# Fitting a Minibinder to Shikimate Kinase

How can one small protein satisfy a surface where charged, hydroxyl-bearing and oily side chains lie side by side? Covering a leucine is usually favorable, but stripping water from a neighboring arginine has a cost. That was the problem shikimate kinase posed for a 66-residue helical minibinder. All the structures and binding effects here came from computation, not experiment.

The target sequence: MIIHFNGWPGVGKYTVGKIVAERLDARFLDNHTLLNIAIALTDRGTPAYYELATKTRDLAFEAISRLPSSEPVVMTGVVASGGTNNFLIDNWRAILSLAKYRDCAVYSVTLSCSEEENARRMSNEDREAHRKKRNPDLLAELLRTRKLFNEGATASVEIDNTNLSPDRCADTVIAWLQGITMTNSL

The starting binder: MKLTKEQVLDVFDVALENDDAESAYEYMKRQGYLTKEQQKEFEEIIEEGGDDQMRVLKEMLEVLTN

Computed backbone of the complex, before any changes:
């Protein structure tokens, strides 16, 4: 199986994903491991960046395709639609193609947290102040035009981890995975 | 300088593509969007925000749209 952790930057994808990978004895391939060569050797937002990032991703996915198909792999990254290019969506399509080649399931876990809600709530509490009107809803506007995306996953779950430690969030993910495998057996 | 809506979306997309707000800062700096004063302000916002990536990103973009 492939387990992909989706969500906005900073929601805990790496931390929770690493714990889940350890508990499943899975390979852990976080997004920055895929991107670090391109980040080091090109400028972000340029054709050279996207080309190198795509080539290094494809090499990593080729290495995964040589692992036993029963070996679980945990990945992390932002997957969203509505961008000015297809980079994020093409990364997701590459994950789906890898899973098809491996003849394995893709499980999408979308994490969210109240730190984003706390920022939104603080903005609402500040709406009384004149200075806050200058850009009251910029982040909300950006988030409205970009949508987290997981179409084509075998199954998906959304987890609000606001009140969950990383370990408790990982417990939730593993319980969900266990429930899916029991349902498929029945 | 004030950014256009399209430039703001490009900066935001860079943050998503790299899964961090610091990548958006590096992009803005390379594009020449930032004064030296804004660079110092953004480095402080990044340091203070720690793992609160969406807040860091929001604060940086708000400086450039004011």
């Amino acid at each position: 199986m492939i387990i992909h952790f989706n969500g906005w930057p900073g929601v805990g994808k790496y931390t929770v994903g690493k714990i889940v990978a350890e508990r499943l004895d899975a390979r852990f391939l976080d997004n920055h491991t895929l991107l670090n060569i391109a980040i080091a050797l090109t400028d972000r937002g340029t054709p050279a960046y996207y080309e190198l990032a795509t080539k290094t991703r494809d090499l990593a996915f080729e290495a995964i395709s040589r692992l036993p198909s029963s070996e679980p792999v945990v990945m992390t990254g932002v997957v969203a639609s509505g961008g000015t290019n297809n980079f994020l969506i093409d990364n997701w399509r590459a994950i789906l193609s890898l899973a098809k080649y491996r003849d394995c399931a893709v499980y999408s876990v979308t994490l969210s947290c109240s730190e984003e809600e706390n920022a939104r709530r603080m903005s609402n509490e500040d709406r009384e102040a004149h200075r806050k009107k200058r850009n009251p809803d910029l982040l909300a506007e950006l988030l409205r035009t970009r949508k987290l995306f997981n179409e084509g996953a075998t199954a998906s779950v959304e987890i609000d981890n606001t009140n969950l430690s990383p370990d408790r969030c990982a417990d939730t993910v593993i319980a969900w995975l266990q429930g899916i495998t029991m349902t498929n057996s029945l | 300088m004030k950014l256009t809506k399209e430039q703001v979306l490009d900066v935001f997309d860079v943050a998503l593509e790299n899964d961090d707000a610091e990548s958006a800062y590096e992009y803005m700096k390379r594009q020449g969007y930032l004064t030296k004063e804004q660079q110092k302000e953004f480095e402080e916002i990044i340091e203070e925000g720690g793992d609160d990536q969406m807040r860091v990103l929001k604060e940086m973009l708000e400086v450039l749209t004011n």

Each mutant was made from the best design so far.

## 1. V8A and D19I

With V8A and D19I, predicted binding weakened sharply relative to the starting design. The binder's Val8, in helix 1, had rested against target Leu142, while its loop residue Asp19 had formed a salt bridge with target Lys13. The mutant could not be placed reliably on the target. Leaving that lysine without a polar partner was a plausible cause, though neither change was tested alone. Both were dropped.

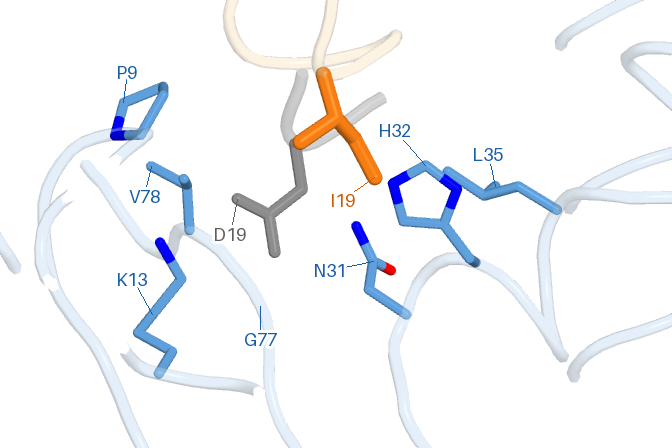
D19I near target Lys13, Asn31 and Val78, with the old side chain gray, the new one orange and target residues blue. Here and below, any dashes link polar atoms that lie close in one sampled model; some don't hold up in repeat predictions, and the text doesn't count them.

## 2. R30E

The R30E mutant's affinity was estimated to be higher than the starting design's. In binder helix 2, Arg30 had touched target Asp43 and hydrogen-bonded to the backbone of target Arg44. Glutamate instead made a salt bridge with that arginine. This pairing may have outweighed both the nearby negative charge of Asp43 and the hydrogen bonds lost elsewhere. R30E was carried forward.

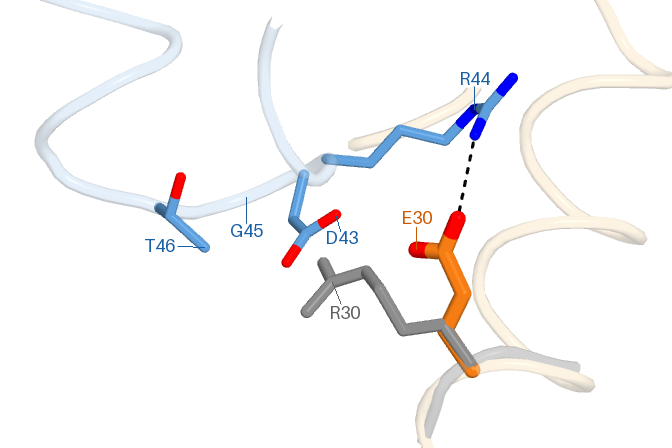
R30E beside target Asp43 and Arg44.

## 3. L9Y and D10S

Compared with the best design so far, the binder carrying L9Y and D10S showed about the same predicted affinity. In helix 1, Leu9 had only grazed the target, whereas tyrosine lay against target Leu138 and Leu142 and hydrogen-bonded to Glu141. Binder position 10 lost its faint contact with target Thr84. The added contacts brought no net benefit, and neither change was kept.

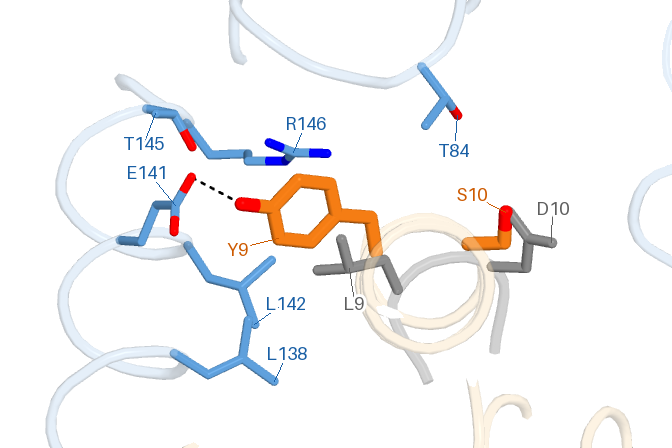
L9Y and D10S with target Thr84, Leu138, Glu141 and Leu142.

## 4. Q53H and K58E

When Q53H and K58E were applied, computed binding went up. Both sat in binder helix 4. His53 lay against target Pro9 and Gly10, as glutamine had. Glu58 stayed against target Leu139 but gave up lysine's salt bridge to target Asp137. Elsewhere, binder Asp13 regained hydrogen bonds to target Thr84. The local contacts did not explain the gain, and neither change could be credited alone. Both were carried forward.

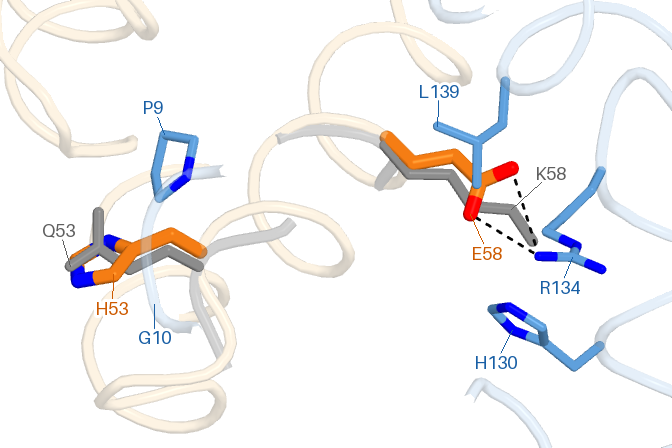
Q53H and K58E near target Pro9, Gly10 and Leu139, with the old binder laid onto the new pose.

## 5. K5P and D19S

For K5P and D19S, the binding prediction was essentially unchanged. Proline in binder helix 1 removed a salt bridge to target Glu141. In the binder's loop, Ser19 replaced the salt bridge to target Lys13 with a hydrogen bond. Set beside the isoleucine mutant, this suggested that a polar partner for the lysine could suffice without a full charge. The pair was not retained.

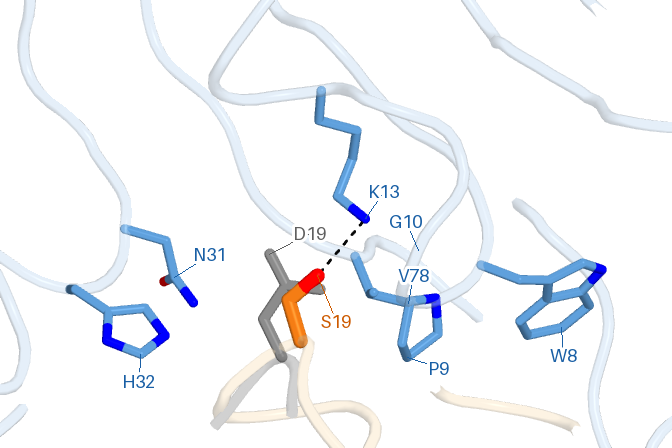
D19S with target Lys13, Asn31 and Val78.

## 6. V8L and E59R

The estimated affinity of the mutant with V8L and E59R was close to that of the best design so far. The longer Leu8 in binder helix 1 reached target Leu138, where valine had merely brushed target Leu142. Position 59 in helix 4 made no lasting contact with the target, whichever charge it carried. The extra hydrophobic contact seemed to offer little, and both changes were set aside.

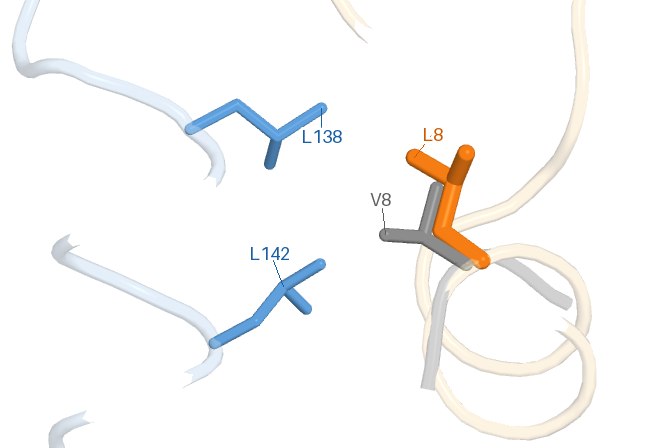
V8L beside target Leu138 and Leu142.

## 7. D10E and E58G

The binder carrying D10E and E58G showed no real change in modelled affinity. Glu10 in helix 1 found no steady partner, and glycine in helix 4 lost the contact between binder Glu58 and target Leu139. That side chain therefore appeared dispensable, at least in this pairing. Neither change was adopted.

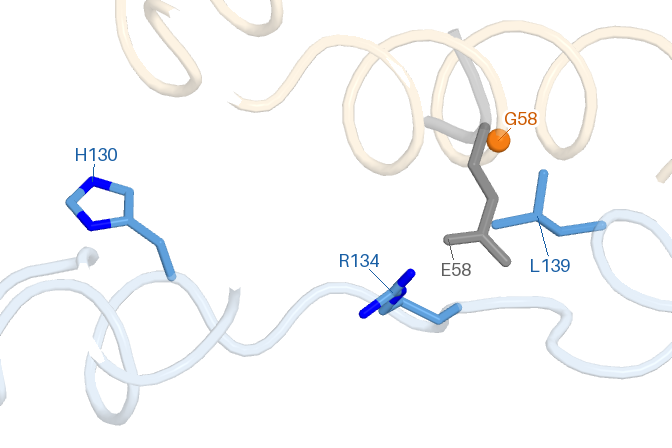
E58G near target His130, Arg134 and Leu139.

## 8. R55W

With R55W applied, predicted binding stayed flat. In binder helix 4, Arg55 had leaned on target Met122, whereas tryptophan lay against target Arg120 and Arg127. Aromatic rings can pair well with arginines, but here one contact apparently replaced another of similar worth. Arg55 stayed.

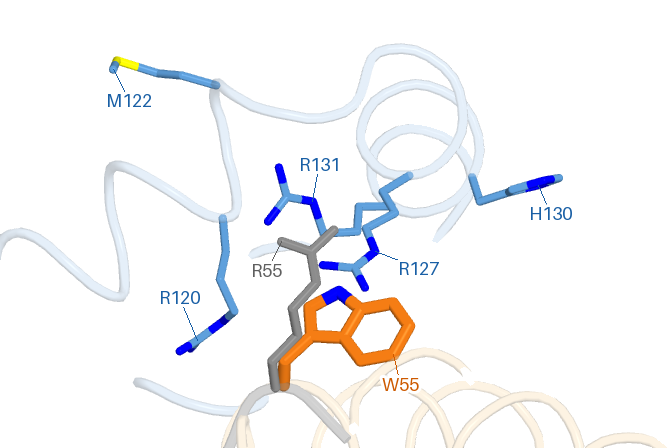
R55W among target Arg120, Met122 and Arg127.

## 9. E17D and E62F

For E17D and E62F, computed binding was about level with the best design so far. In binder helix 1, the shorter Asp17 kept its hydrogen bond to target Tyr50 and its contact with Phe87, but no longer reached Asn85 or Leu88. In helix 4, Phe62 spread along target Lys133, Arg134 and Asn135, losing a hydrogen bond to the backbone there. Both changes may have been neutral, or they may have cancelled. Neither was kept.

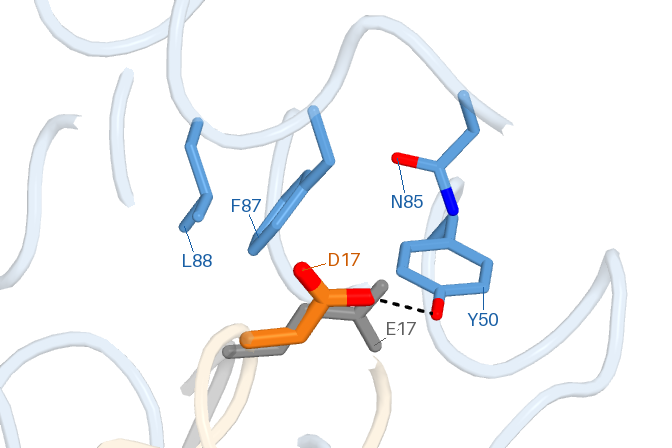
E17D with target Tyr50, Asn85, Phe87 and Leu88.

## 10. F12K

The F12K mutant's affinity was estimated to be lower than that of the best design so far. Phe12 in binder helix 1 had nestled against target Leu142 and Arg146, and lysine kept only the leucine contact. A flexible, positive side chain was probably a poor substitute for a flat, hydrophobic ring beside a leucine and an arginine. Phe12 remained.

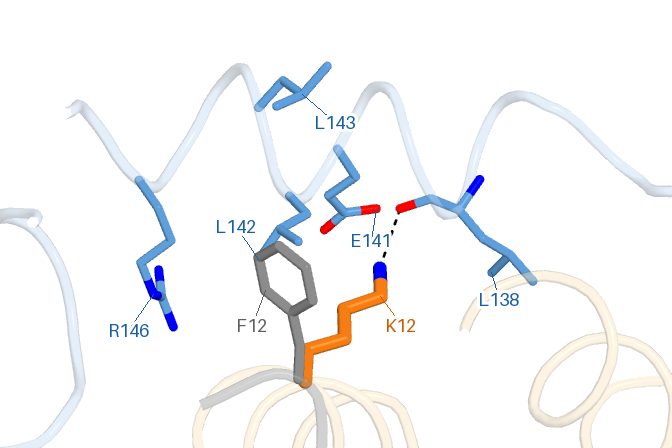
F12K near target Leu142, Leu143 and Arg146.

## 11. H53G and E58D

The binder carrying H53G and E58D showed a loss of predicted affinity. In helix 4, Gly53 scarcely reached target Pro9 and Gly10, which histidine had covered, while Asp58 still touched target Leu139. Since position 58 had earlier tolerated glycine, H53G was the likelier cause, perhaps through lost contact and a looser helix. Both changes were discarded.

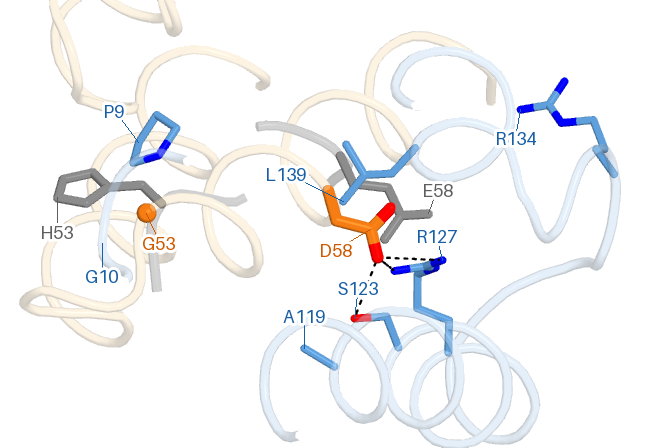
H53G and E58D with target Pro9, Gly10 and Leu139.

## 12. N18R

When N18R was applied, modelled binding went down. Asn18 in binder helix 1 had touched target Arg44 and hydrogen-bonded to Tyr49. Arginine lost both interactions and met target Ile39 instead, although its backbone still bonded to target His32. Its bulk, or its positive charge near Arg44, may have disturbed this polar network. Asn18 was retained.

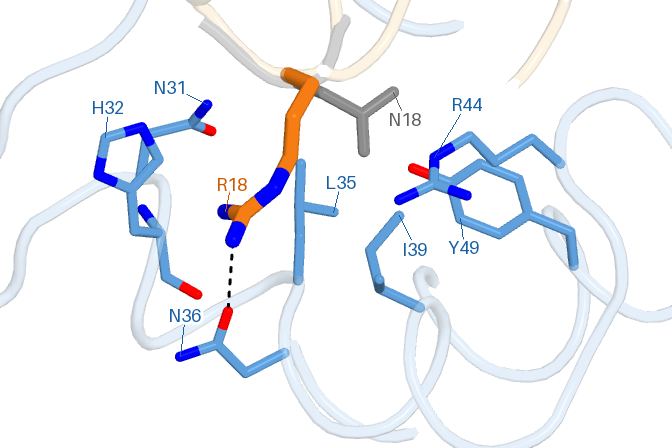
N18R among target His32, Ile39, Arg44 and Tyr49.

## 13. A15F and E62D

With A15F and E62D, predicted binding improved on the best design so far. In binder helix 1, Phe15 settled against target Pro9, which alanine had hardly reached. In helix 4, Asp62 kept glutamate's hydrogen bond to the backbone of target Asn135, added one to the backbone of Arg134, and touched Lys133. Aromatic rings suit proline, and carboxylates suit backbone amides, so either change could have helped. Both were carried forward.

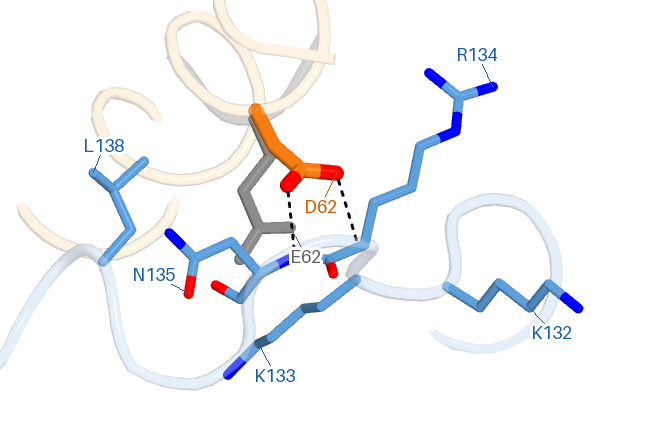
E62D beside target Lys133, Arg134 and Asn135.

## 14. F15Y and N18F

The affinity of the mutant with F15Y and N18F was estimated to be far lower than that of the best design so far. In binder helix 1, Tyr15 still lay on target Pro9. Phe18 touched target Leu35, Ile39, Arg44 and Tyr49, but the hydrogen bonds from binder Asn18 and Ser23 to Arg44 disappeared. Together with N18R, this suggested that position 18 needed a small polar residue, although tyrosine's hydroxyl could also have contributed. Both changes were rejected.

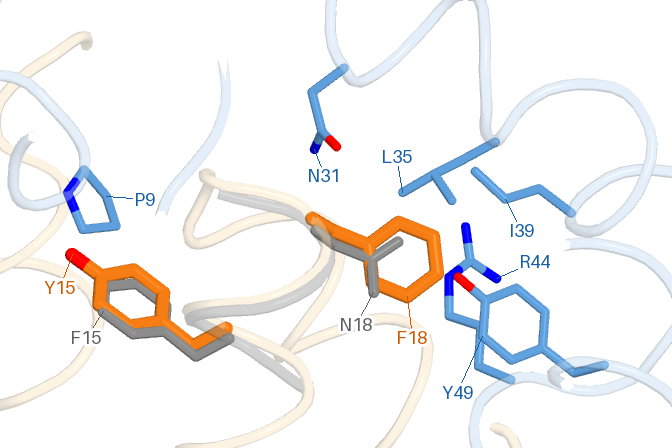
F15Y and N18F with target Pro9, Leu35, Ile39, Arg44 and Tyr49.

## 15. D13L

Compared with the best design so far, the binder carrying D13L showed a loss of computed affinity. Asp13 in binder helix 1 had hydrogen-bonded to the side chain and backbone of target Thr84 and formed a salt bridge with target Arg146. Leucine could do none of this and only skimmed target Tyr50 and Asn85, which probably explained the loss. Asp13 stayed.

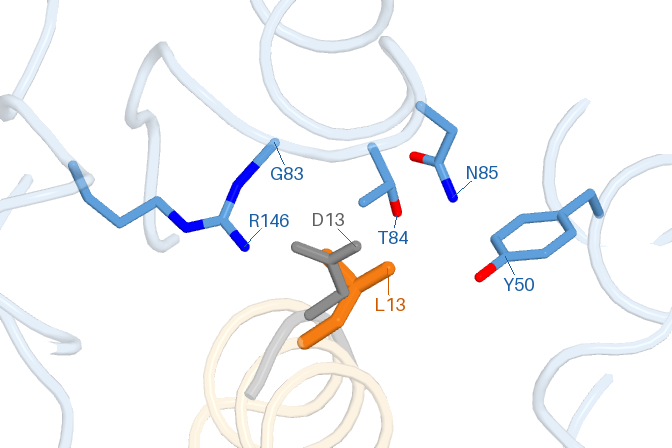
D13L near target Tyr50, Thr84, Asn85 and Arg146.

## The final design

The best design overall was mutant 13, which carried A15F, R30E, Q53H, K58E and E62D. It was predicted to bind far better than the starting design, with a confidently modelled interface.

Its sequence: MKLTKEQVLDVFDVFLENDDAESAYEYMKEQGYLTKEQQKEFEEIIEEGGDDHMRVLEEMLDVLTN

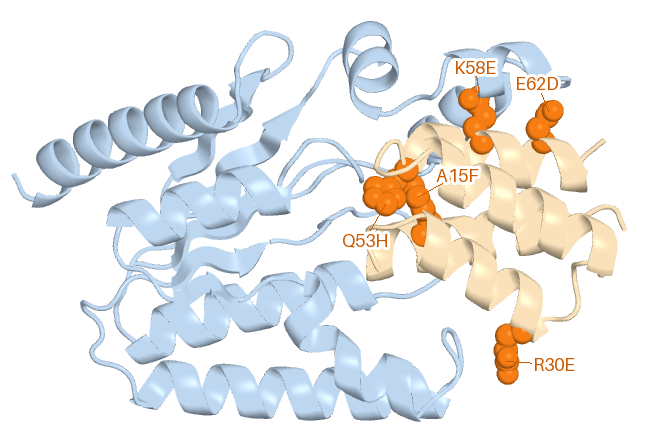
The whole final complex, with the target pale blue, the binder pale orange and side chains that differ from the start as orange spheres.

So what did this target want from a binder? Along helix 1, the predictions favored an aromatic ring at position 12 against target Leu142 and Arg146, a carboxylate at 13 for target Thr84 and Arg146, and a small polar residue at 18 beside target Arg44. Binder Leu16, never varied, covered target Trp8, Pro9 and Val78, while the acid at 17 engaged target Tyr50. Loop position 19 appeared to need a polar group for target Lys13.

The predictions also favored glutamate over arginine at binder position 30, although its salt bridge was absent from the final model. Rings at binder positions 15 and 53 against target Pro9, and aspartate at 62 against the target's backbone, were supported only by paired changes.

Extra bulk at binder positions 8, 9 and 55 brought no evident benefit. The predictions argued against lysine at 12, large residues at 18, probably glycine at 53, and trading a well-placed polar group for a hydrophobic one.